Editing an antibody against the LTD domain of human lamin tail domain-containing protein 1

The surface this antibody covers is a stretch of beta strands and adjoining loops on the LTD domain of human lamin tail domain-containing protein 1. It mixes nonpolar side chains with polar ones and with backbone groups.

Target sequence: EVGQFTSSSLGDVEIAEVNVKGLFVKLINSSLDKEMAIGDHILQQNVNGQTISLYRFLPNIVMQANSTVTVWAAASEAKHQPPSDFLWKEQDKFRASPDCITILCKPNGQAIAWYTPIH

The binder is an antibody Fv, which starts as: VH: EVQLVQSGAEVKKPGASVKVSCKASGYPFFIYVFHWVRQAPGQGLEWIGGIVPFNGKAYYRRKFQGRVTMTADTSTSTVYMELSSLRSEDTAVYYCARLTGLLVLGEEDYGYWGQGTLVTVSS VL: DVQVTQSPSSLSASVGDRVTITCRSSQSPFEVLGFKGLSWYLHKPGKAPQLLIYDASTRASGVPDRFSGSGSGTDFTLTISSLQPEDFATYYCLQDNGGLYTFGQGTKVEIK

Co-folded model of the target and the binder:
Amino acid sequence: EVGQFTSSSLGDVEIAEVNVKGLFVKLINSSLDKEMAIGDHILQQNVNGQTISLYRFLPNIVMQANSTVTVWAAASEAKHQPPSDFLWKEQDKFRASPDCITILCKPNGQAIAWYTPIH
Amino acid sequence: EVQLVQSGAEVKKPGASVKVSCKASGYPFFIYVFHWVRQAPGQGLEWIGGIVPFNGKAYYRRKFQGRVTMTADTSTSTVYMELSSLRSEDTAVYYCARLTGLLVLGEEDYGYWGQGTLVTVSS
Amino acid sequence: DVQVTQSPSSLSASVGDRVTITCRSSQSPFEVLGFKGLSWYLHKPGKAPQLLIYDASTRASGVPDRFSGSGSGTDFTLTISSLQPEDFATYYCLQDNGGLYTFGQGTKVEIK
């Protein structure tokens, strides 16, 4: 079943989409003039309170103002092209089902954006 | 600032039920698992179960299965634990908590405990 | 059910002593990408428990560096390198096994 989701954040960077086929997660920086350092940040998926996947950006990655970043799962066969497109070869597909929460965290683990099912 | 505030102490007779509440302040309530832990006099900490608010799914230690029900009210950011068929052995301080386990959201999102609720079961 | 046993159940020690507490379980904790579902808590009477160590060996913020965690598989250790007066408390390990959590029975550290 295809679920409906909502995106929330503490700042300008949001999770714009988790692809319904699990091929990617897309981040958006909605600031018109401020870049965002996302190096060492964590993209995490939880099902029923359990972490089922965890992706860590390499150090020194910066997300430009008014831009997107996509993390591609291995099944996508996308090309790794930083700074806009990162291929995560270790993850076949992201979980896109309505039992899954997707979260962007600072390096210290603080959640700053989340993509949650609507009930 | 995140706070977990529990309902007040209860005195119950054997065979009754008790429902303890835990109100969470702070956004985002949905993404956390809330756990219930108790400590009986002279005993260690005992995990009872946890609840996932966004879908209402709860997990219970086998010992409590059939006697415990955990629920969440997302409109009030409150989780509840109800324990039925009370016995004197259920006398304990009951805590709600956001525990650190496998979930890597960061220590700033965990390590919060309610103040505890004393439940006394006596004739 | 996973069984988690701490050793010792209690100990008496003096300020400045090195203290070692072990936590052994019937199953290893659940892991995702190297993150282990094993943590340590400190509990004093009249206060809520306090997180000391998570991911087996990572100190929580504000926890002094005299506390350290180690171990793998089914055996984990909390070490206090030089015991301080504020460290007299009961210590618990907590293991996550797929959303089911098990505390060790606790180790009470008392002043000699």

Numbering is sequential along each chain. Binder residues carry VH or VL, and all others belong to the target. Every verdict on binding comes from a computed assessment of a modelled interface, so neither structures nor outcomes are measured. Each candidate is made from the best design so far, the incumbent, and compared with it.

Q: What does VH V52K do in CDR-H2? The starting design has no reliable placement on the target, so the valine's partners are unknown.

A: The edit is predicted to be damaging, and the starting design stays. The lysine version cannot be placed reliably either, so contacts offer no explanation.

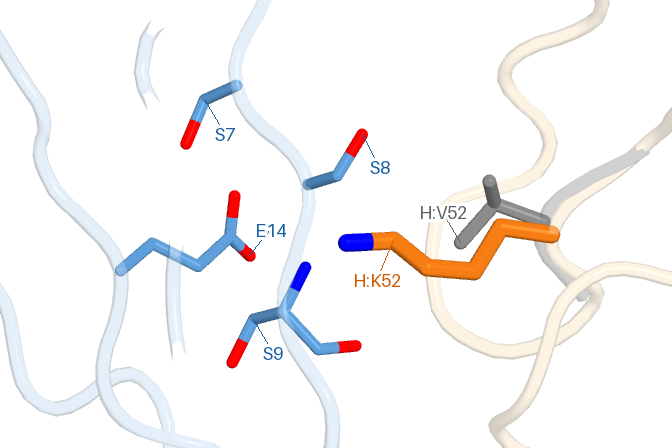
VH V52K near target S7, S8, S9 and E14, with the old binder laid onto the new pose, the old side chain gray, the new one orange and target residues blue. In every panel, a dashed line is a polar contact in that particular model; the text follows the consensus of the predictions, so the two can differ.

Q: How does VH G106E fare in CDR-H3, where the glycine likewise has no assignable contacts?

A: This too is predicted to be damaging and is dropped. The pose remains uncertain. Glycine permits backbone shapes that glutamate disfavors, but that is only a possible reason.

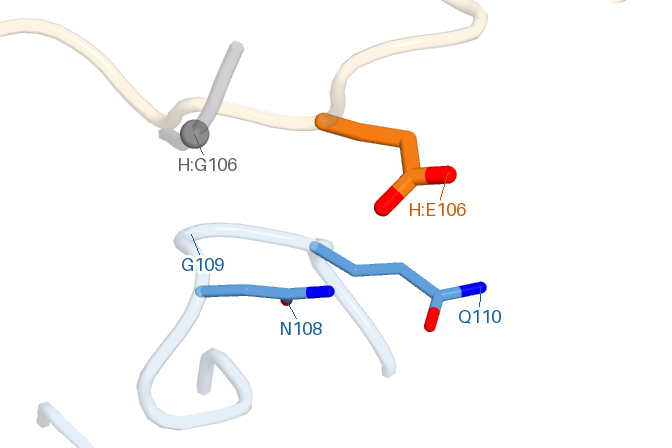
VH G106E beside target N108, G109 and Q110.

Q: What follows from VH F54Y, which adds a hydroxyl to a CDR-H2 ring with no known partners?

A: It is predicted to be advantageous and becomes the incumbent. A credible pose emerges, with VH Y54 resting against target I101 and P117 and hydrogen bonding to the backbone of D99. Tyrosine probably suits this spot because it serves both a nonpolar patch and the polar backbone beside it.

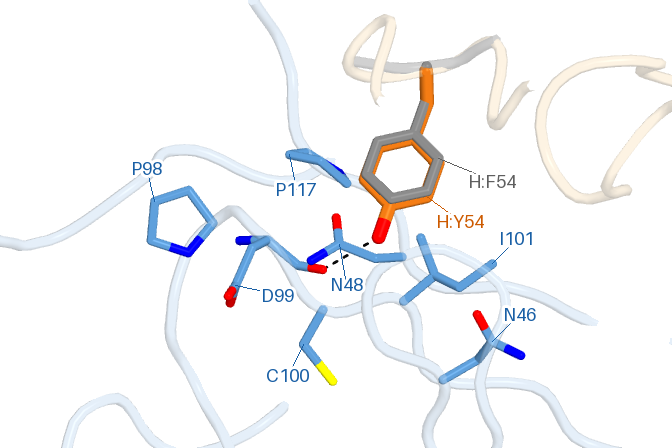
VH F54Y among target residues including N48, D99, I101 and P117.

Q: What about VH Y27M + VH L105S? The CDR-H1 tyrosine lies against target W114, and the CDR-H3 leucine against I103.

A: The pair is predicted to be tolerated, without gain, so the incumbent stays. VH M27 finds no lasting partner, while VH S105 meets G109. The pose shifts, bringing VH I31 onto I103 and exchanging the hydrogen bond between VH N55 and target N48 for one from VH Y59. Gains and losses may cancel.

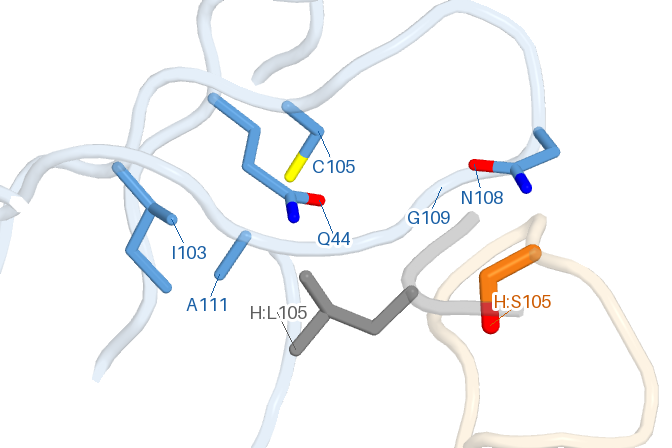
VH L105S with target Q44, I103, C105 and G109 among its surroundings.

Q: In CDR-L1, VL F30 contacts target Q50 and VL V32 contacts T51. What comes of VL F30Y + VL V32T?

A: Together they are predicted to be advantageous, and both are carried forward. VL Y30 only grazes Q50, while VL T32 hydrogen bonds to the T51 backbone. VL L33 also reaches T51, and VH Y27 bonds to Q110. Threonine keeps valine's shape while offering the strand a hydroxyl, a plausible benefit, though this candidate cannot separate the two edits.

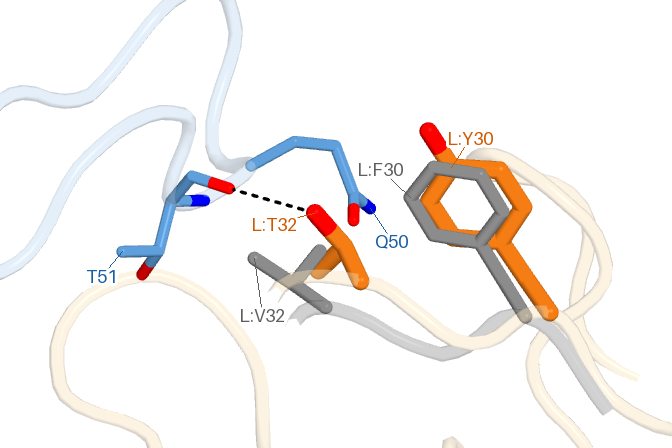
VL F30Y + VL V32T beside target Q50 and T51, with the old binder laid onto the new pose.

Q: VH L105 now leans on target L54. What happens with VH L105G?

A: Removing the side chain is predicted to be tolerated, but the edit is not adopted. VH G105 makes a backbone-to-backbone hydrogen bond with G109, VH I31 gains I103, and VH L102 settles against Q44 and T51. These contacts may make up for the missing leucine.

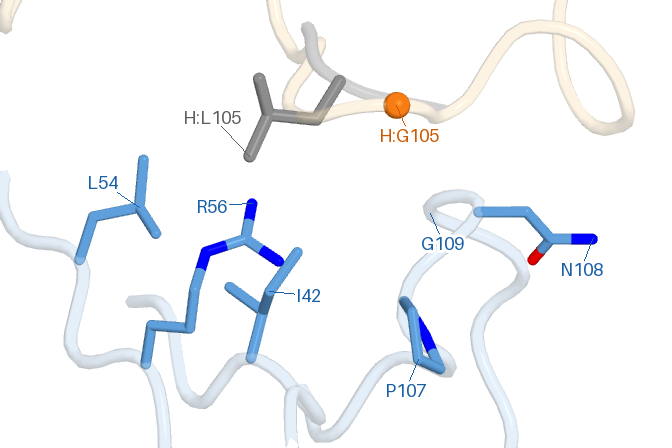
VH L105G near target residues including I42, L54 and G109.

Q: How does VH L103V compare, given that this CDR-H3 leucine just brushes target Q44, C105 and G109?

A: Valine is predicted to be tolerated, leaving the incumbent in place. VH V103 sits against T51 and bonds to it through its own backbone. VH V104 picks up I42, while VL L33 loses T51. The loop seems able to rearrange around a smaller nonpolar residue.

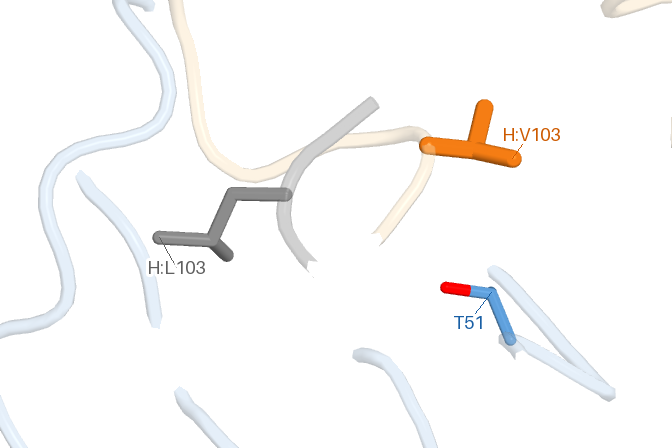
VH L103V beside target T51, with the old binder superimposed on the new pose.

Q: VH E108 in CDR-H3 makes only glancing contact with target N108 and Q110. What does VH E108Y bring?

A: The edit is predicted to be slightly advantageous and joins the incumbent. VH Y108 lies over G109 and Q110, and VL Y30 closes onto Q50, although VH Y27 loses its bond to Q110. A flat ring may cover this glycine-containing loop a little better than a carboxylate does.

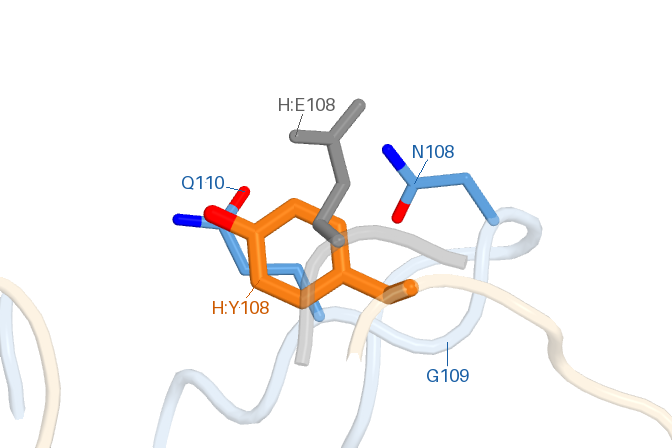
VH E108Y facing target N108, G109 and Q110.

Q: What is the effect of VH P28Q, at a CDR-H1 proline that rests on target W114?

A: Glutamine is predicted to be damaging, so proline stays. VH Q28 still touches W114, but the pose moves. VH I31 leaves W114, VH L102 loses its backbone bond to Q44, and VH Y54 trades its bond to the N48 backbone for bonds to those of P98 and C100. A flexible polar chain may seat the loop less well on tryptophan.

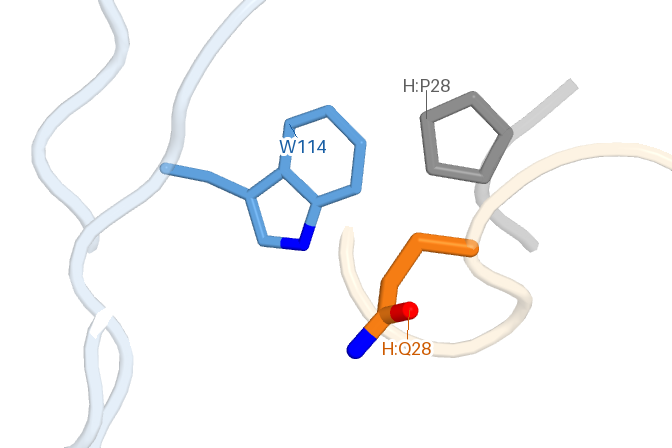
VH P28Q next to target W114.

Q: And VH P28W, replacing the same proline on target W114?

A: This one is predicted to be tolerated, though not kept. VH W28 and VH Y27 both contact L10 and W114, while VH L102 loses I103 and its backbone bonds to Q44 and T51. Extra nonpolar contact in CDR-H1 probably offsets the losses in CDR-H3.

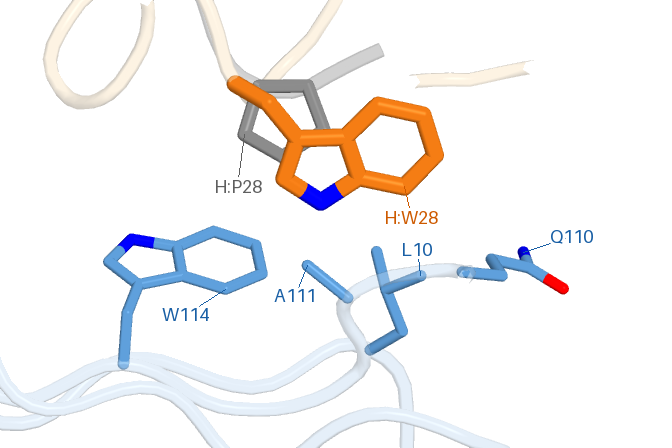
VH P28W with target L10, Q110, A111 and W114.

Q: How does VH Y59T + VH L102Y fare? The CDR-H2 tyrosine skims target N48, while the CDR-H3 leucine touches I103 and bonds through its backbone to Q44 and T51.

A: The combination is predicted to be neutral, and the incumbent holds. VH T59 has no consistent contact. VH Y102 lies on G49 and Q50, with its backbone bonding to N46 and T51. Since backbone bonds need no particular side chain, their persistence may explain the even result.

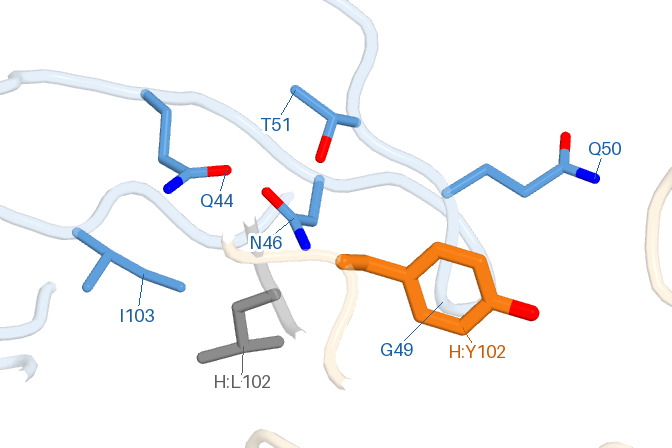
VH L102Y among target Q44, N46, G49, Q50, T51 and I103.

Q: In the incumbent, VH L103 nestles against target I42, Q44, C105 and G109. What does VH L103T do?

A: It is predicted to be severely damaging and is discarded. No dependable pose remains, so new contacts cannot be read. Threonine is about the size of the valine tolerated earlier, which suggests that the trouble is a hydroxyl in a partly nonpolar site.

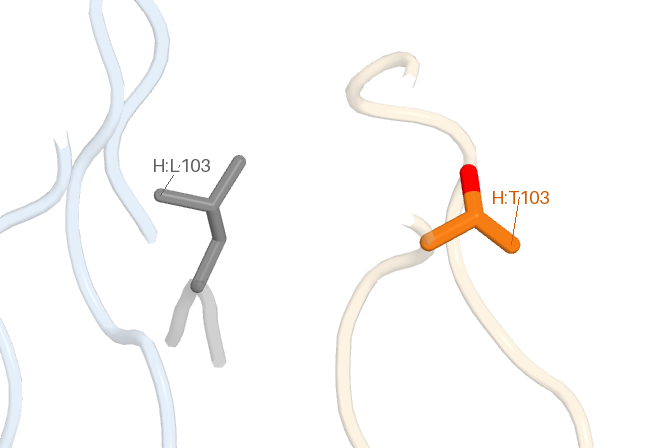
VH L103T, with the old binder laid onto the new pose and no target residue near enough to draw.

Q: What happens when VH Y108E + VL T32V restores two starting residues? The tyrosine covers target G109 and Q110, and the threonine bonds to the T51 backbone.

A: The double reversal is predicted to be damaging, so neither edit stays. VH E108 hardly reaches N108 and Q110, and VL V32 touches T51 without the hydrogen bond. As the pose shifts, VH Y54 loses P117 and VH L102 loses its backbone bonds. The missing hydroxyl and the missing ring may both contribute.

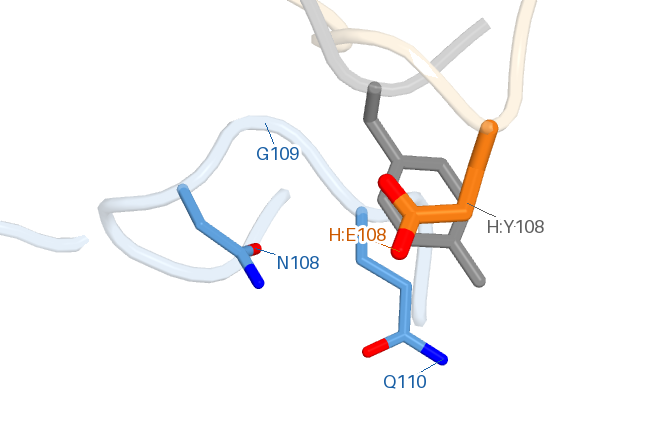
VH Y108E opposite target N108, G109 and Q110.

Q: How does VH L103V behave in the present incumbent, where the leucine fits against target I42, Q44, C105 and G109?

A: Again valine is predicted to be tolerated, and leucine is retained. VH V103 only brushes Q44 and T51, but VH V104 takes up I42 and L54, and VH L105 reaches I103. Its nonpolar neighbors apparently compensate. On this same background, the contrast with threonine points more firmly to polarity than to size.

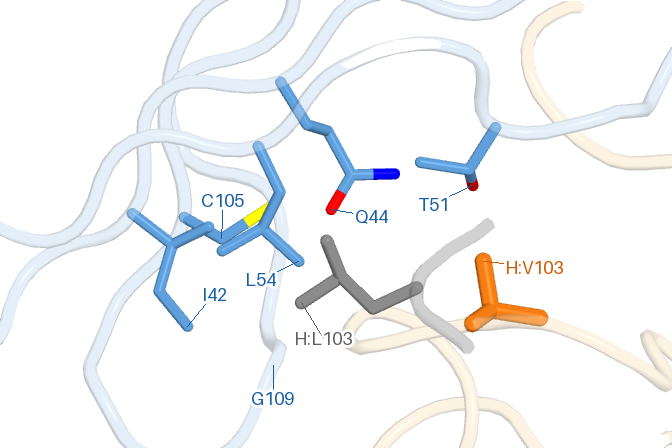
VH L103V amid target I42, Q44, T51, L54, C105 and G109.

Q: VH I31 in CDR-H1 contacts target I101 and W114. What follows from VH I31L?

A: The isomer is predicted to be tolerated and does not displace the incumbent. VH L31 keeps W114 but not I101. Elsewhere VH Y27 gains a bond to the A111 backbone, and VH F30 leaves T116. Retaining nonpolar contact with the tryptophan may be sufficient.

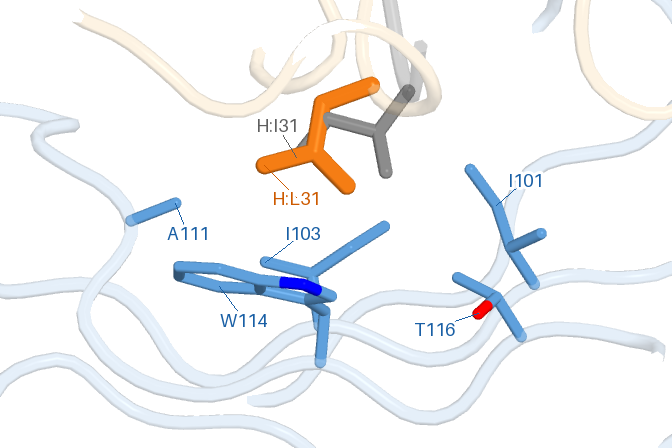
VH I31L near target I101, I103, A111, W114 and T116.

Q: What comes of VH Y108L, replacing the ring that lies on target G109 and Q110?

A: The prediction is that leucine is tolerated, with tyrosine staying. VH L108 holds no stable contact, while VH Y27 gains L10 and A111. Contact with this target loop therefore looks dispensable, consistent with the small size of tyrosine's earlier gain.

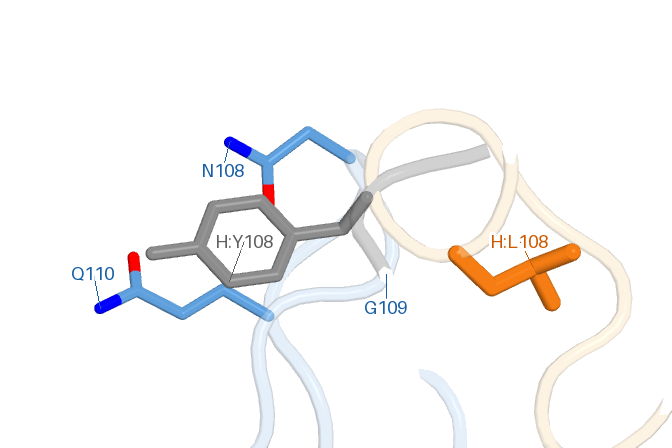
VH Y108L alongside target N108, G109 and Q110.

Q: What about VH I31V, which shortens the side chain touching target I101 and W114?

A: It is predicted to be tolerated, and the incumbent is unchanged. VH V31 keeps both partners and adds I103, while the backbone bond to T51 passes from VH L102 to VH L103. This patch seems to accept branched nonpolar residues of several shapes.

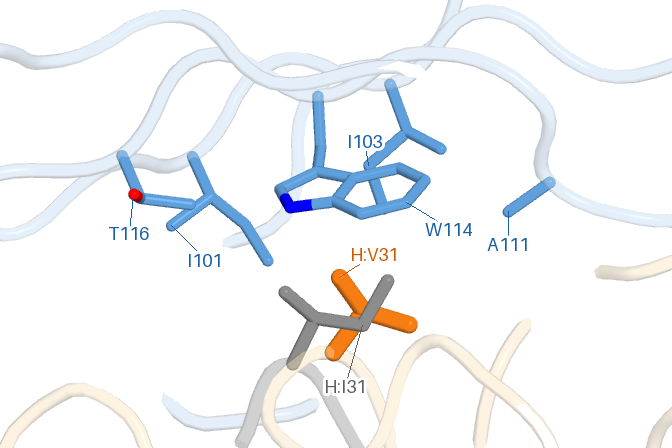
VH I31V with target I101, I103, A111, W114 and T116.

Q: How does VH Y108S fare, putting a small polar residue where tyrosine covers target G109 and Q110?

A: Serine is predicted to be tolerated but is not carried forward. VH S108 makes only faint contact with those residues, while VH Y27 gains L10 and W114. As with leucine, adjustments in CDR-H1 may balance the lost ring.

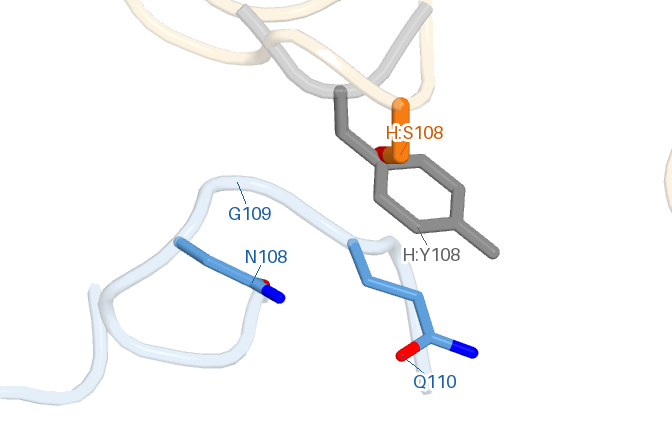
VH Y108S close to target N108, G109 and Q110.

The best design overall carries VH F54Y + VH E108Y + VL F30Y + VL V32T. Together these edits are predicted to be strongly advantageous over the start, although confidence in the modelled interface is only moderate.

Its sequence is: VH: EVQLVQSGAEVKKPGASVKVSCKASGYPFFIYVFHWVRQAPGQGLEWIGGIVPYNGKAYYRRKFQGRVTMTADTSTSTVYMELSSLRSEDTAVYYCARLTGLLVLGEYDYGYWGQGTLVTVSS VL: DVQVTQSPSSLSASVGDRVTITCRSSQSPYETLGFKGLSWYLHKPGKAPQLLIYDASTRASGVPDRFSGSGSGTDFTLTISSLQPEDFATYYCLQDNGGLYTFGQGTKVEIK

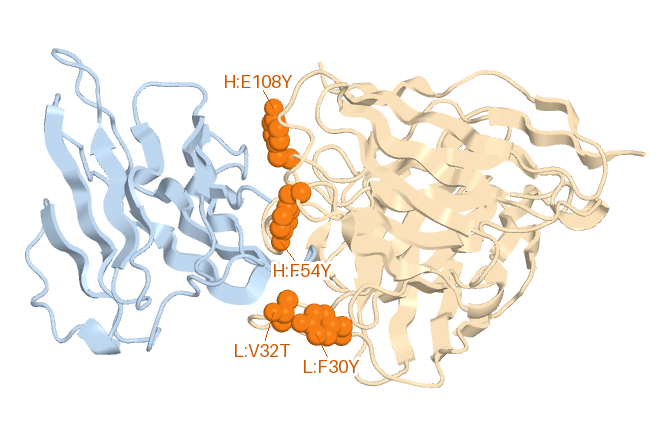
The whole final complex, with the target pale blue, the binder pale orange and side chains that differ from the start as orange spheres.

The predictions favor a binder that combines nonpolar contact with hydrogen bonds to this target's backbone. The clearest case is VH Y54, whose ring meets I101 and P117 and which, in the final model, bonds to the backbones of N48 and D99. VL Y30 and VL T32 are favored as a pair, placing a ring on Q50 and a small hydroxyl-bearing side chain at the T51 backbone.

Around target W114, the models prefer proline or tryptophan at VH 28 and accept isoleucine, leucine or valine at VH 31. In CDR-H3, the backbone of VH L102 bonds to Q44 and T51, and VH 103 calls for a nonpolar residue, either leucine or valine. VH 105 and VH 108 are more forgiving, with tyrosine slightly ahead of glutamate at the latter.

Above all, the predictions argue against threonine at VH 103. They also disfavor glutamine at VH 28 and the joint return to VH E108 and VL V32. Lysine at VH 52 and glutamate at VH 106 look unfavorable too, though both are tried only in designs without a reliable pose.